Side-chain swaps in a minibinder for a putative Xanthomonadales antitoxin

The target, a putative antitoxin of the TIGR02293 family or one domain of it: MSAVAVDVSRFLQSNRSTARFRVPATALQFDALLRKGLALSVADAAVATLGIPRERLARLLRVSPSTLERRFKDKADLTGAEADALYRIIGVLGVAQRVLVSDENVRSWMARPQPGLGGRVPLDLIDNAAGTEAVTLLLEQIYHGIVP

The starting binder, 66 residues long: MKERLRERFEKDEPKKKQAAKILNELLKEVDSEEGLSPEEQDNEWTEIQNVFYEYLRRLREEEERQ

Computed backbone of the complex, before any changes:
């Protein structure tokens, strides 16, 4: 199982409402997941872990707050780009849980400026793939003993 | 300061969950400490977190030897 899949699974299992969800094993299964949709309970788990309002999650997913609020009101799963972005976010959250142990520490770390990111705040960087990669790399460096 | 922080973790030899609680308590003390500039507060945060990361790596190394 790839390292990304392990960390996504860790995140999903850390929350009761998402513990039964399975991680896609292939690109075709991932495409099918994006078309079928990710449950809103995954979005709620991300909100709870980060300690942020749904409006802030909307910005991470690059959708308007009103669009995301409508998804929750209508109980509509997240599909396509929204699902892809959410999957990226829970991946980095799973890494953070492995490195930092408690969700309280994850929440605090993600919200504060980090020297290893040039003073940038991780929460501000995970709204795109490149920023998420930078945050993930820093967490892995911390885990393996390379602390800027 | 780093020596005092390392001693707290090493003396008690806490497991990961206990170490995470100690970290959280120390960070809350920094957040509530008056008279610190934002830069000073961030520096203290970073120091405490680095000691915690060192301790977690030591615990992992010990578990791998078993």
């Amino acid at each position: 199982m790839s390292a990304v899949a392990v960390d996504v699974s860790r995140f999903l299992q850390s929350n009761r409402s998402t513990a039964r969800f399975r991680v896609p094993a292939t690109a075709l299964q991932f495409d099918a997941l994006l078309r079928k949709g990710l449950a809103l309970s995954v979005a709620d788990a991300a909100v709870a872990t980060l300690g942020i309002p749904r409006e802030r999650l909307a910005r991470l997913l690059r959708v308007s707050p009103s669009t995301l609020e409508r998804r929750f009101k209508d109980k509509a799963d997240l599909t396509g780009a929204e699902a892809d972005a959410l999957y990226r976010i829970i991946g980095v959250l799973g890494v953070a849980q492995r490195v930092l142990v408690s969700d309280e520490n994850v929440r605090s770390w993600m919200a504060r400026p980090q020297p290893g990111l040039g003073g940038r705040v991780p929460l501000d960087l995970i709204d795109n793939a490149a920023g998420t990669e930078a945050v993930t790399l820093l967490l892995e460096q911390i885990y393996h003993g390379i602390v800027p | 300061m780093k020596e005092r922080l390392r001693e707290r973790f090493e003396k008690d030899e806490p497991k990961k969950k206990q170490a995470a609680k100690i970290l959280n308590e120390l960070l809350k003390e920094v957040d509530s400490e008056e008279g610190l500039s934002p830069e000073e507060q961030d520096n203290e945060w970073t120091e405490i977190q680095n000691v915690f990361y060192e301790y977690l790596r030591r615990l992992r190394e010990e578990e791998e030897r078993q």

The site spans target residues Val99 to Pro115 and Ile142 to Val147, both a mix of helix and loop. Every structure and binding outcome here comes from prediction, and nothing has been measured. Each round alters the current lead, at first the starting binder, which the prediction cannot place reliably on the target. Swaps always name binder residues.

Round 1. The swaps are p.Lys16Tyr in helix 2 and p.Arg57Ile in helix 3, where neither old residue has a known partner. What consequence do they have for predicted binding? Result: It becomes weaker, and the swaps are dropped. The variant's placement is also uncertain, so contacts cannot say why.

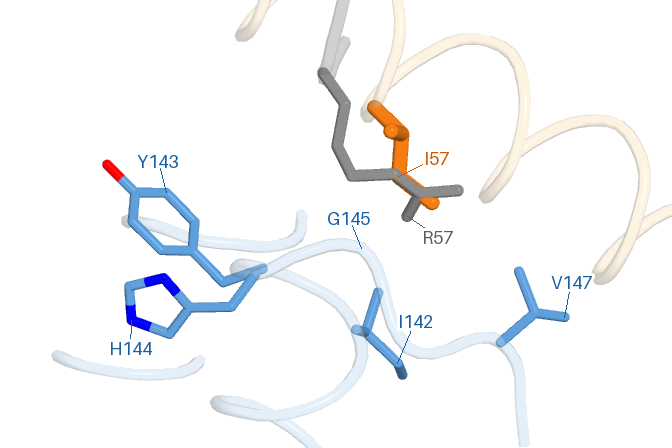
The p.Arg57Ile swap near target Ile142, Tyr143 and His144, with the old side chain gray, the new one orange and target residues blue. Here and below, any dashes link polar atoms that lie close in one sampled model; the description keeps to bonds found in a majority of the models.

Round 2. Helix 3, still without defined contacts, receives p.Asp42Glu, p.Phe52Asp and p.Leu56Ile. Do they make the modelled association less stable? Result: Yes, and they are discarded. Losing the hydrophobic Phe52 ring may matter, but without a reliable pose this is a guess.

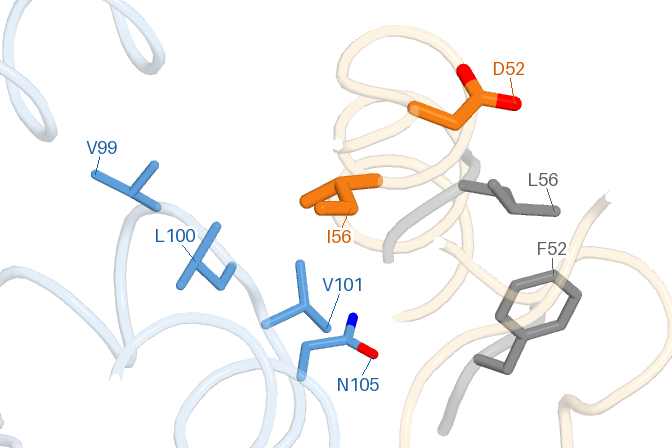
The p.Leu56Ile and p.Phe52Asp swaps, with the designs superimposed, near target Val99, Leu100 and Val101.

Round 3. The swap p.Ala20Phe puts a ring in place of a helix 2 methyl group with no established partner. Could it weaken the predicted interaction? Result: Yes, it likely does, so Ala20 stays. The binder remains unplaced, leaving the cause open.

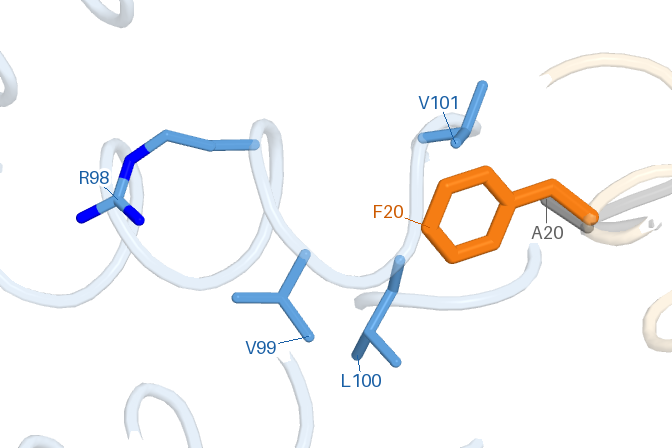
The p.Ala20Phe swap, with the designs superimposed, near target Arg98, Val99, Leu100 and Val101.

Round 4. In helix 3, p.Gln49Phe replaces a polar residue whose contacts are unknown. What does this do to predicted binding? Result: It becomes much stronger, and the variant is now the current lead. The binder takes a definite pose, with Phe49 against target Asn105 and Trp109. A flat, nonpolar ring probably anchors beside the tryptophan as glutamine cannot.

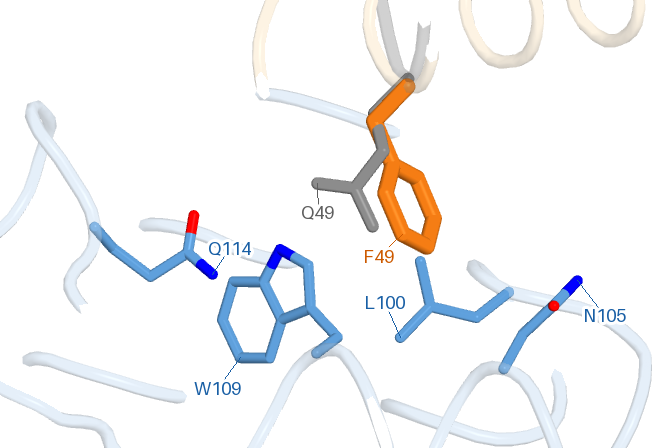
The p.Gln49Phe swap among target Leu100, Asn105, Trp109 and Gln114.

Round 5. The swaps are p.Asp31Ser in helix 2, with p.Asp42Ser and p.Arg57Gln in helix 3. Both aspartates form salt bridges with target Arg112, Asp42 also rests on Pro113, and Arg57 grazes His144 and Gly145. Is the modelled association less stable afterward? Result: Yes, and the current lead stands. Neither serine holds on to the target, while Gln57 only brushes Tyr143 to Gly145. Lost charge pairing around Arg112 is the likely cost, though no swap is tested alone.

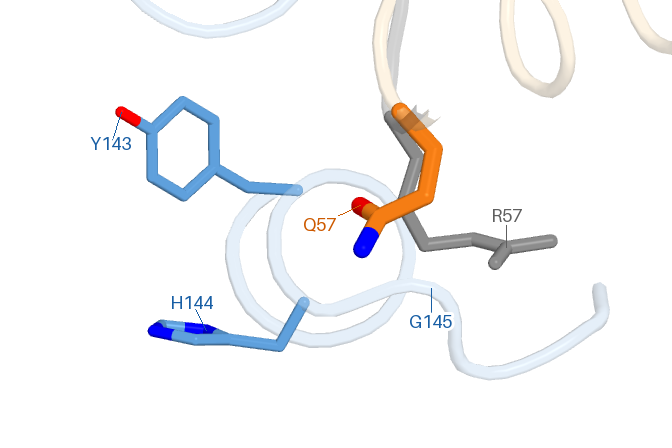
The p.Arg57Gln swap beside target Tyr143, His144 and Gly145.

Round 6. A loop receives p.Lys15Asp, and helix 3 receives p.Pro38Glu and p.Tyr53Phe. Only Tyr53 engages the target, lying against Leu100 and Ile142 and hydrogen bonding to Trp109. Could these swaps weaken the predicted interaction? Result: Unlikely; they should strengthen it, and all are carried forward. Phe53 keeps the packing without the hydrogen bond, and Asp15 and Glu38 have no lasting partners. Binder Trp45, Phe49 and Leu56 lose touch with target Trp109, Asn105 and Val101, respectively. Phenylalanine may suit this greasy patch, but the contacts do not explain the gain.

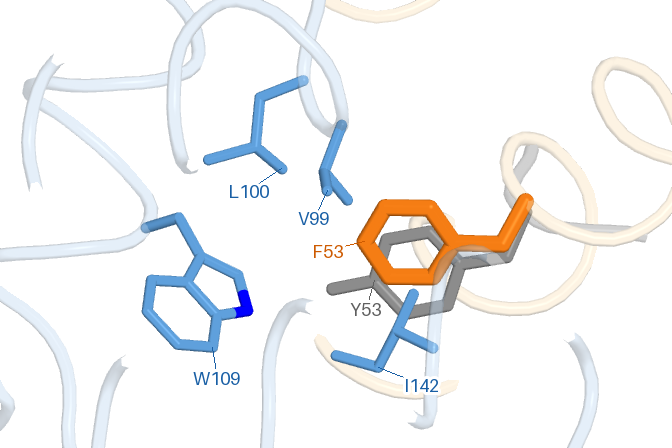
The p.Tyr53Phe swap among target Val99, Leu100, Trp109 and Ile142.

Round 7. In helix 3, p.Gln41Tyr replaces a residue that hydrogen bonds to target Arg112. What is the consequence for predicted binding? Result: Essentially none, and Gln41 stays. Tyr41 merely skims Arg112, suggesting that the hydrogen bond is dispensable.

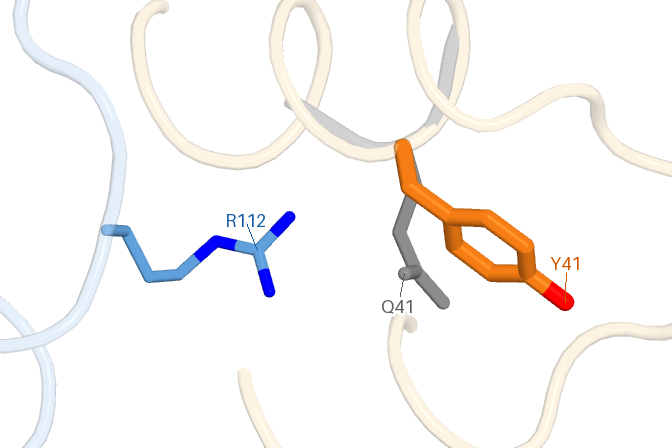
The p.Gln41Tyr swap beside target Arg112.

Round 8. Helix 2 receives p.Leu23Asn and p.Asn24Glu. Leu23 sits against target Asn105, and Asn24 against Glu104. Does the pair make the modelled association less stable? Result: No, it becomes more stable, and both swaps join the current lead. Each position keeps its packing, while Asn23 hydrogen bonds to Asn105 and Glu24 to Ser102, despite the like charge of nearby Glu104. Binder Leu56 regains target Val101 as Phe52 loses it. Better polar matching plausibly helps, although the swaps' shares are unknown.

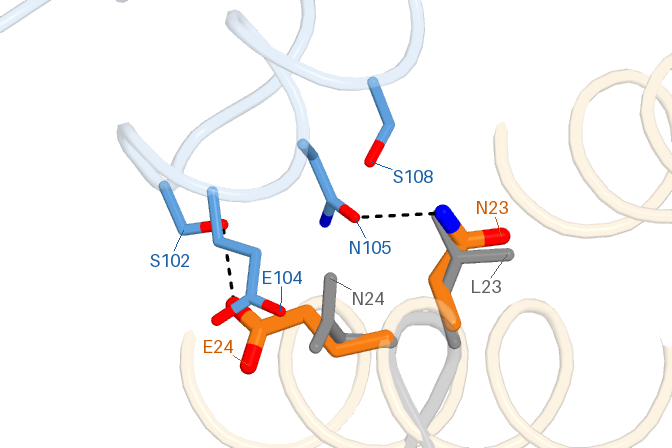
The p.Asn24Glu and p.Leu23Asn swaps near target Ser102, Glu104, Asn105 and Ser108.

Round 9. The helix 3 swap p.Arg60Glu reverses the charge of a residue that lies against target Tyr143 and hydrogen bonds to its backbone. Could it weaken the predicted interaction? Result: Yes, severely, so Arg60 is retained. Glu60 makes no lasting contact, and binder Asn23 no longer packs against target Asn105, though Phe52 recovers Val101. Glutamate is shorter and cannot donate a hydrogen bond to a backbone carbonyl, which probably releases this end of the helix.

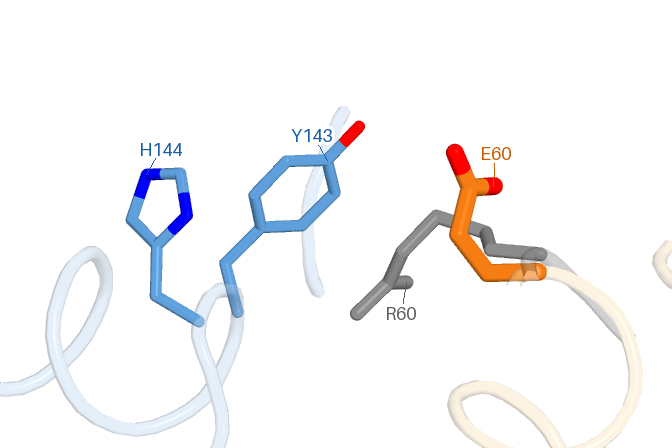
The p.Arg60Glu swap near target Tyr143 and His144.

Round 10. In helix 3, p.Trp45His replaces a ring that leans on target Ser108 and Arg112. How does predicted binding respond? Result: It becomes stronger, and His45 is carried forward. Histidine both touches Arg112 and hydrogen bonds to it, while binder Phe49 now reaches Ser108. The smaller, more polar ring seems to suit the arginine and leave Phe49 room to settle.

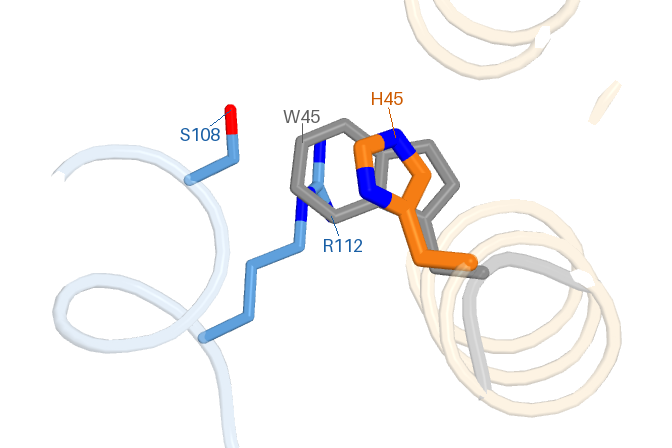
The p.Trp45His swap beside target Ser108 and Arg112.

Round 11. Helix 3 receives p.Asp42Glu and p.Phe49Tyr. Asp42 pairs with target Arg112 and touches Pro113, while Phe49 nestles among Leu100, Asn105, Ser108 and Trp109. Do the swaps destabilize the modelled association? Result: Yes, and neither is kept. Glu42 retains Pro113 but loses the salt bridge. Tyr49 keeps most of the packing and hydrogen bonds to Ser108 and the Asn105 backbone. Binder Arg57 gains packing with target Tyr143, and Asn23 loses it with Asn105. The longer acid may be misaligned, or the hydroxyl costly to bury.

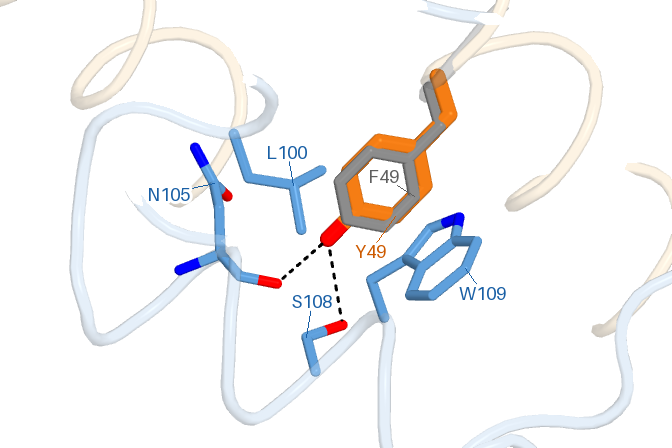
The p.Phe49Tyr swap among target Leu100, Asn105, Ser108 and Trp109.

Round 12. In helix 2, p.Lys28Glu replaces a lysine that forms a salt bridge with target Glu104. Could this weaken the predicted interaction? Result: Yes, greatly, and the swap is dropped. The binder can no longer be placed with confidence. Attraction has presumably turned to repulsion, with binder Glu24 already close to the same target acid.

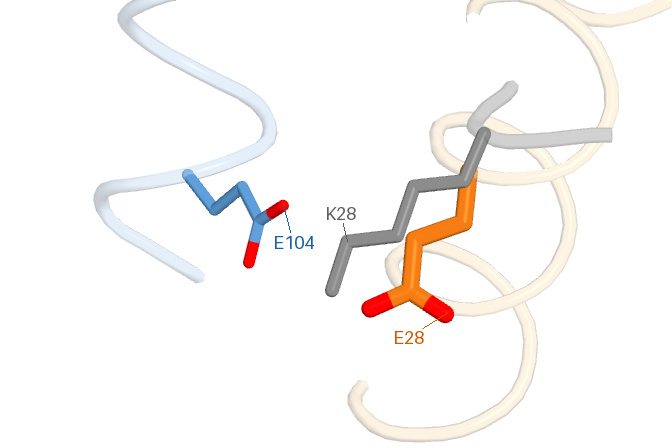
The p.Lys28Glu swap, with the designs superimposed, near target Glu104.

Round 13. The swap p.Lys28Gln puts a neutral amide in place of that same partner of target Glu104. What follows for predicted binding? Result: It becomes much weaker, and Lys28 stays. Gln28 finds no regular partner, binder Glu24 moves away from Glu104, and Arg57 loses target Ile142 and Gly145. Repulsion alone therefore seems not to explain the previous round; lysine itself, perhaps through its charge, appears to help position the binder.

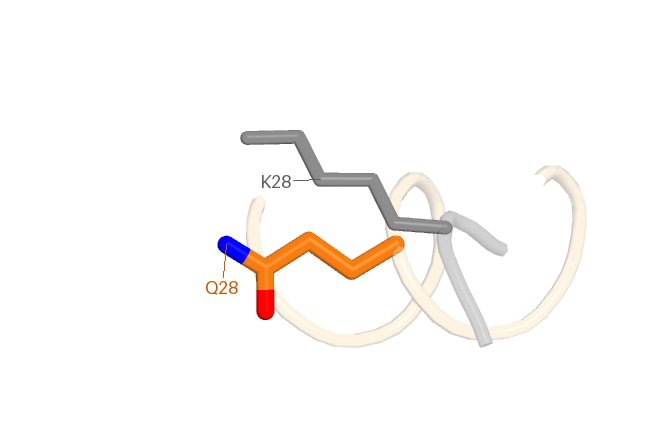
The p.Lys28Gln swap, with the designs superimposed and no target residues drawn.

Round 14. In helix 2, p.Gln18Glu adds a charge at a position with no persistent target contact. Does it make the modelled association less stable? Result: No, stability is about the same, and the current lead is unchanged. Glu18 also stays clear of the target, which probably explains the tolerance. Binder Leu56 slips off target Val101 at no evident cost.

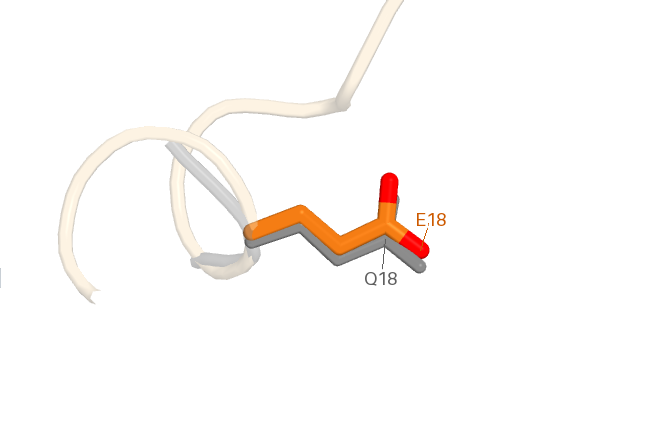
The p.Gln18Glu swap, with no target residues drawn.

Round 15. The swaps are p.Glu24Ser in helix 2 and p.Phe53Val in helix 3. Glu24 hydrogen bonds to target Ser102 and lies against Glu104, while Phe53 covers Leu100 and Ile142. Could they weaken the predicted interaction? Result: Unlikely; it should stay similar, and they are not adopted. Ser24 keeps only Glu104 and Val53 only Ile142, while binder Arg57 gains target Tyr143. Relief of charge repulsion might offset the lost contacts, or those contacts may matter little.

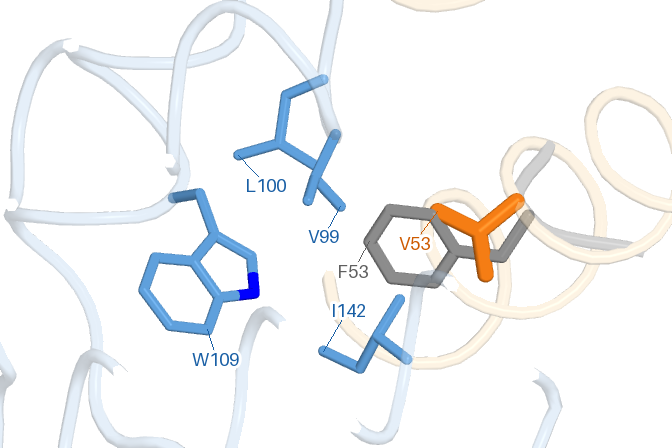
The p.Phe53Val swap among target Val99, Leu100, Trp109 and Ile142.

Round 16. The swap p.Glu24Tyr puts a ring in place of the acid that touches target Ser102 and Glu104. What consequence does it have for predicted binding? Result: Little or none, so Glu24 remains. Tyr24 rests on Glu104 without bonding to Ser102, suggesting a permissive position. Binder Lys28 also loses its salt bridge to Glu104, so that bridge alone cannot account for the importance of the lysine.

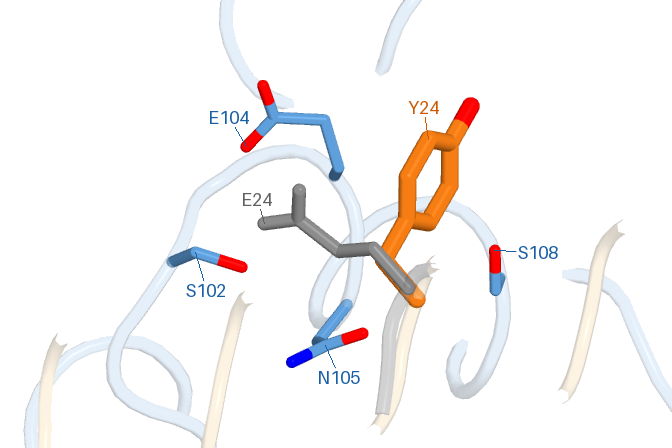
The p.Glu24Tyr swap near target Ser102, Glu104, Asn105 and Ser108.

Round 17. Helix 2 receives p.Ala20Leu, and helix 3 receives p.Phe53Ile. Ala20 touches target Val101 and hydrogen bonds through its backbone to Asn105, while Phe53 meets Leu100 and Ile142. Is the modelled association less stable with these swaps? Result: Yes, far less, and both are discarded. Leu20 touches Val101 and Ser102 but loses the backbone bond, and Ile53 keeps only Ile142. Binder Asn23 and Glu24 shed contacts, although Arg57 gains Tyr143 and His144. Since valine at 53 is tolerated in round 15, the likelier cause is Leu20 pushing helix 2 away, though this is not isolated.

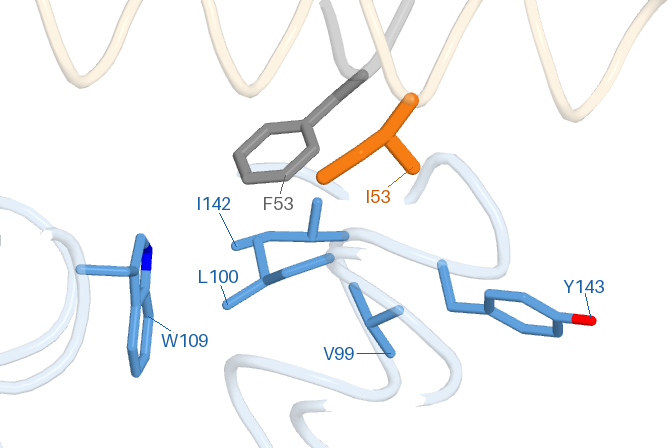
The p.Phe53Ile swap among target Leu100, Trp109, Ile142 and Tyr143.

Round 18. Helix 3 receives p.Asn43Asp and p.Leu56Ile. Asn43 has no regular target partner, and Leu56 lies against target Val101. Could these swaps weaken the predicted interaction? Result: Yes, sharply, and the current lead stands. The pose becomes uncertain, so contacts offer no explanation. Isoleucine branches close to the backbone and may fit the helix poorly, or a new acid beside binder Asp42 may be disruptive.

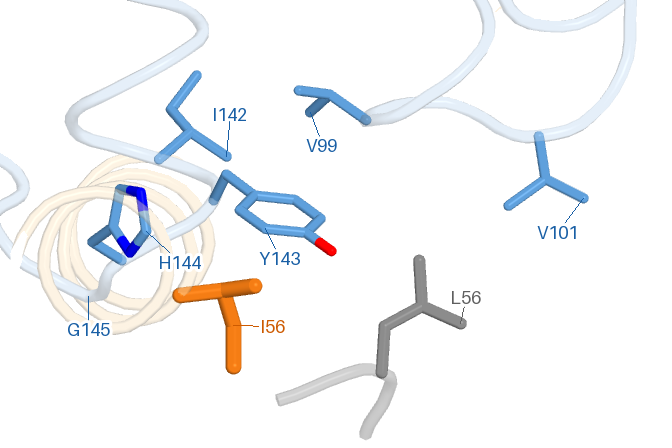
The p.Leu56Ile swap, with the designs superimposed, near target Val99, Val101, Ile142 and Tyr143.

The best design overall comes from round 10 and carries p.Lys15Asp, p.Leu23Asn, p.Asn24Glu, p.Pro38Glu, p.Trp45His, p.Gln49Phe and p.Tyr53Phe. It has a confidently modelled interface and is predicted to bind far better than the starting binder.

Its sequence is: MKERLRERFEKDEPDKKQAAKINEELLKEVDSEEGLSEEEQDNEHTEIFNVFFEYLRRLREEEERQ

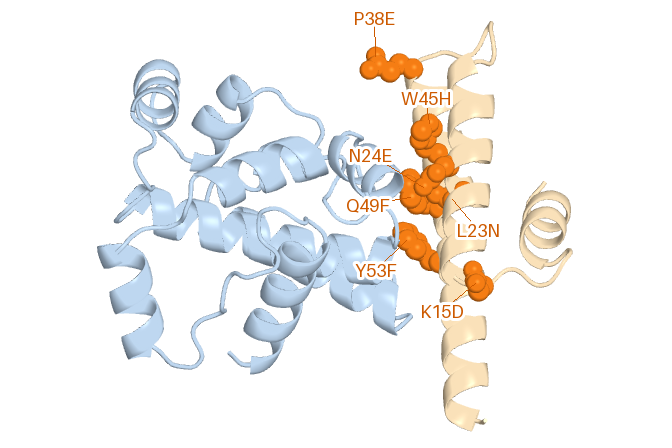
The whole final complex, with the target pale blue, the binder pale orange and side chains that differ from the start as orange spheres.

For this target, the predictions favor a nonpolar center bordered by matched polar groups. Binder Phe49 is the clearest anchor, against target Leu100, Asn105, Ser108 and Trp109. Binder Phe52, Phe53 and Leu56 extend the hydrophobic cover over target Leu100, Ile142 and Val101. At the edges, the predictions favor binder Lys28 near target Glu104, Arg60 at Tyr143, and histidine over tryptophan at 45, beside Arg112. Evidence from combined swaps also supports binder Asp31 and Asp42 around target Arg112, a small residue at 20, and Asn23 facing Asn105. Binder positions 18, 24 and 41 appear more forgiving.

The predictions argue most directly against replacing Lys28 with an acid or an amide, or Arg60 with an acid. Bulk at 20, glutamate at 42, tyrosine at 49 and isoleucine at 56 are also suspect, though each is tested only alongside other swaps or without a reliable pose.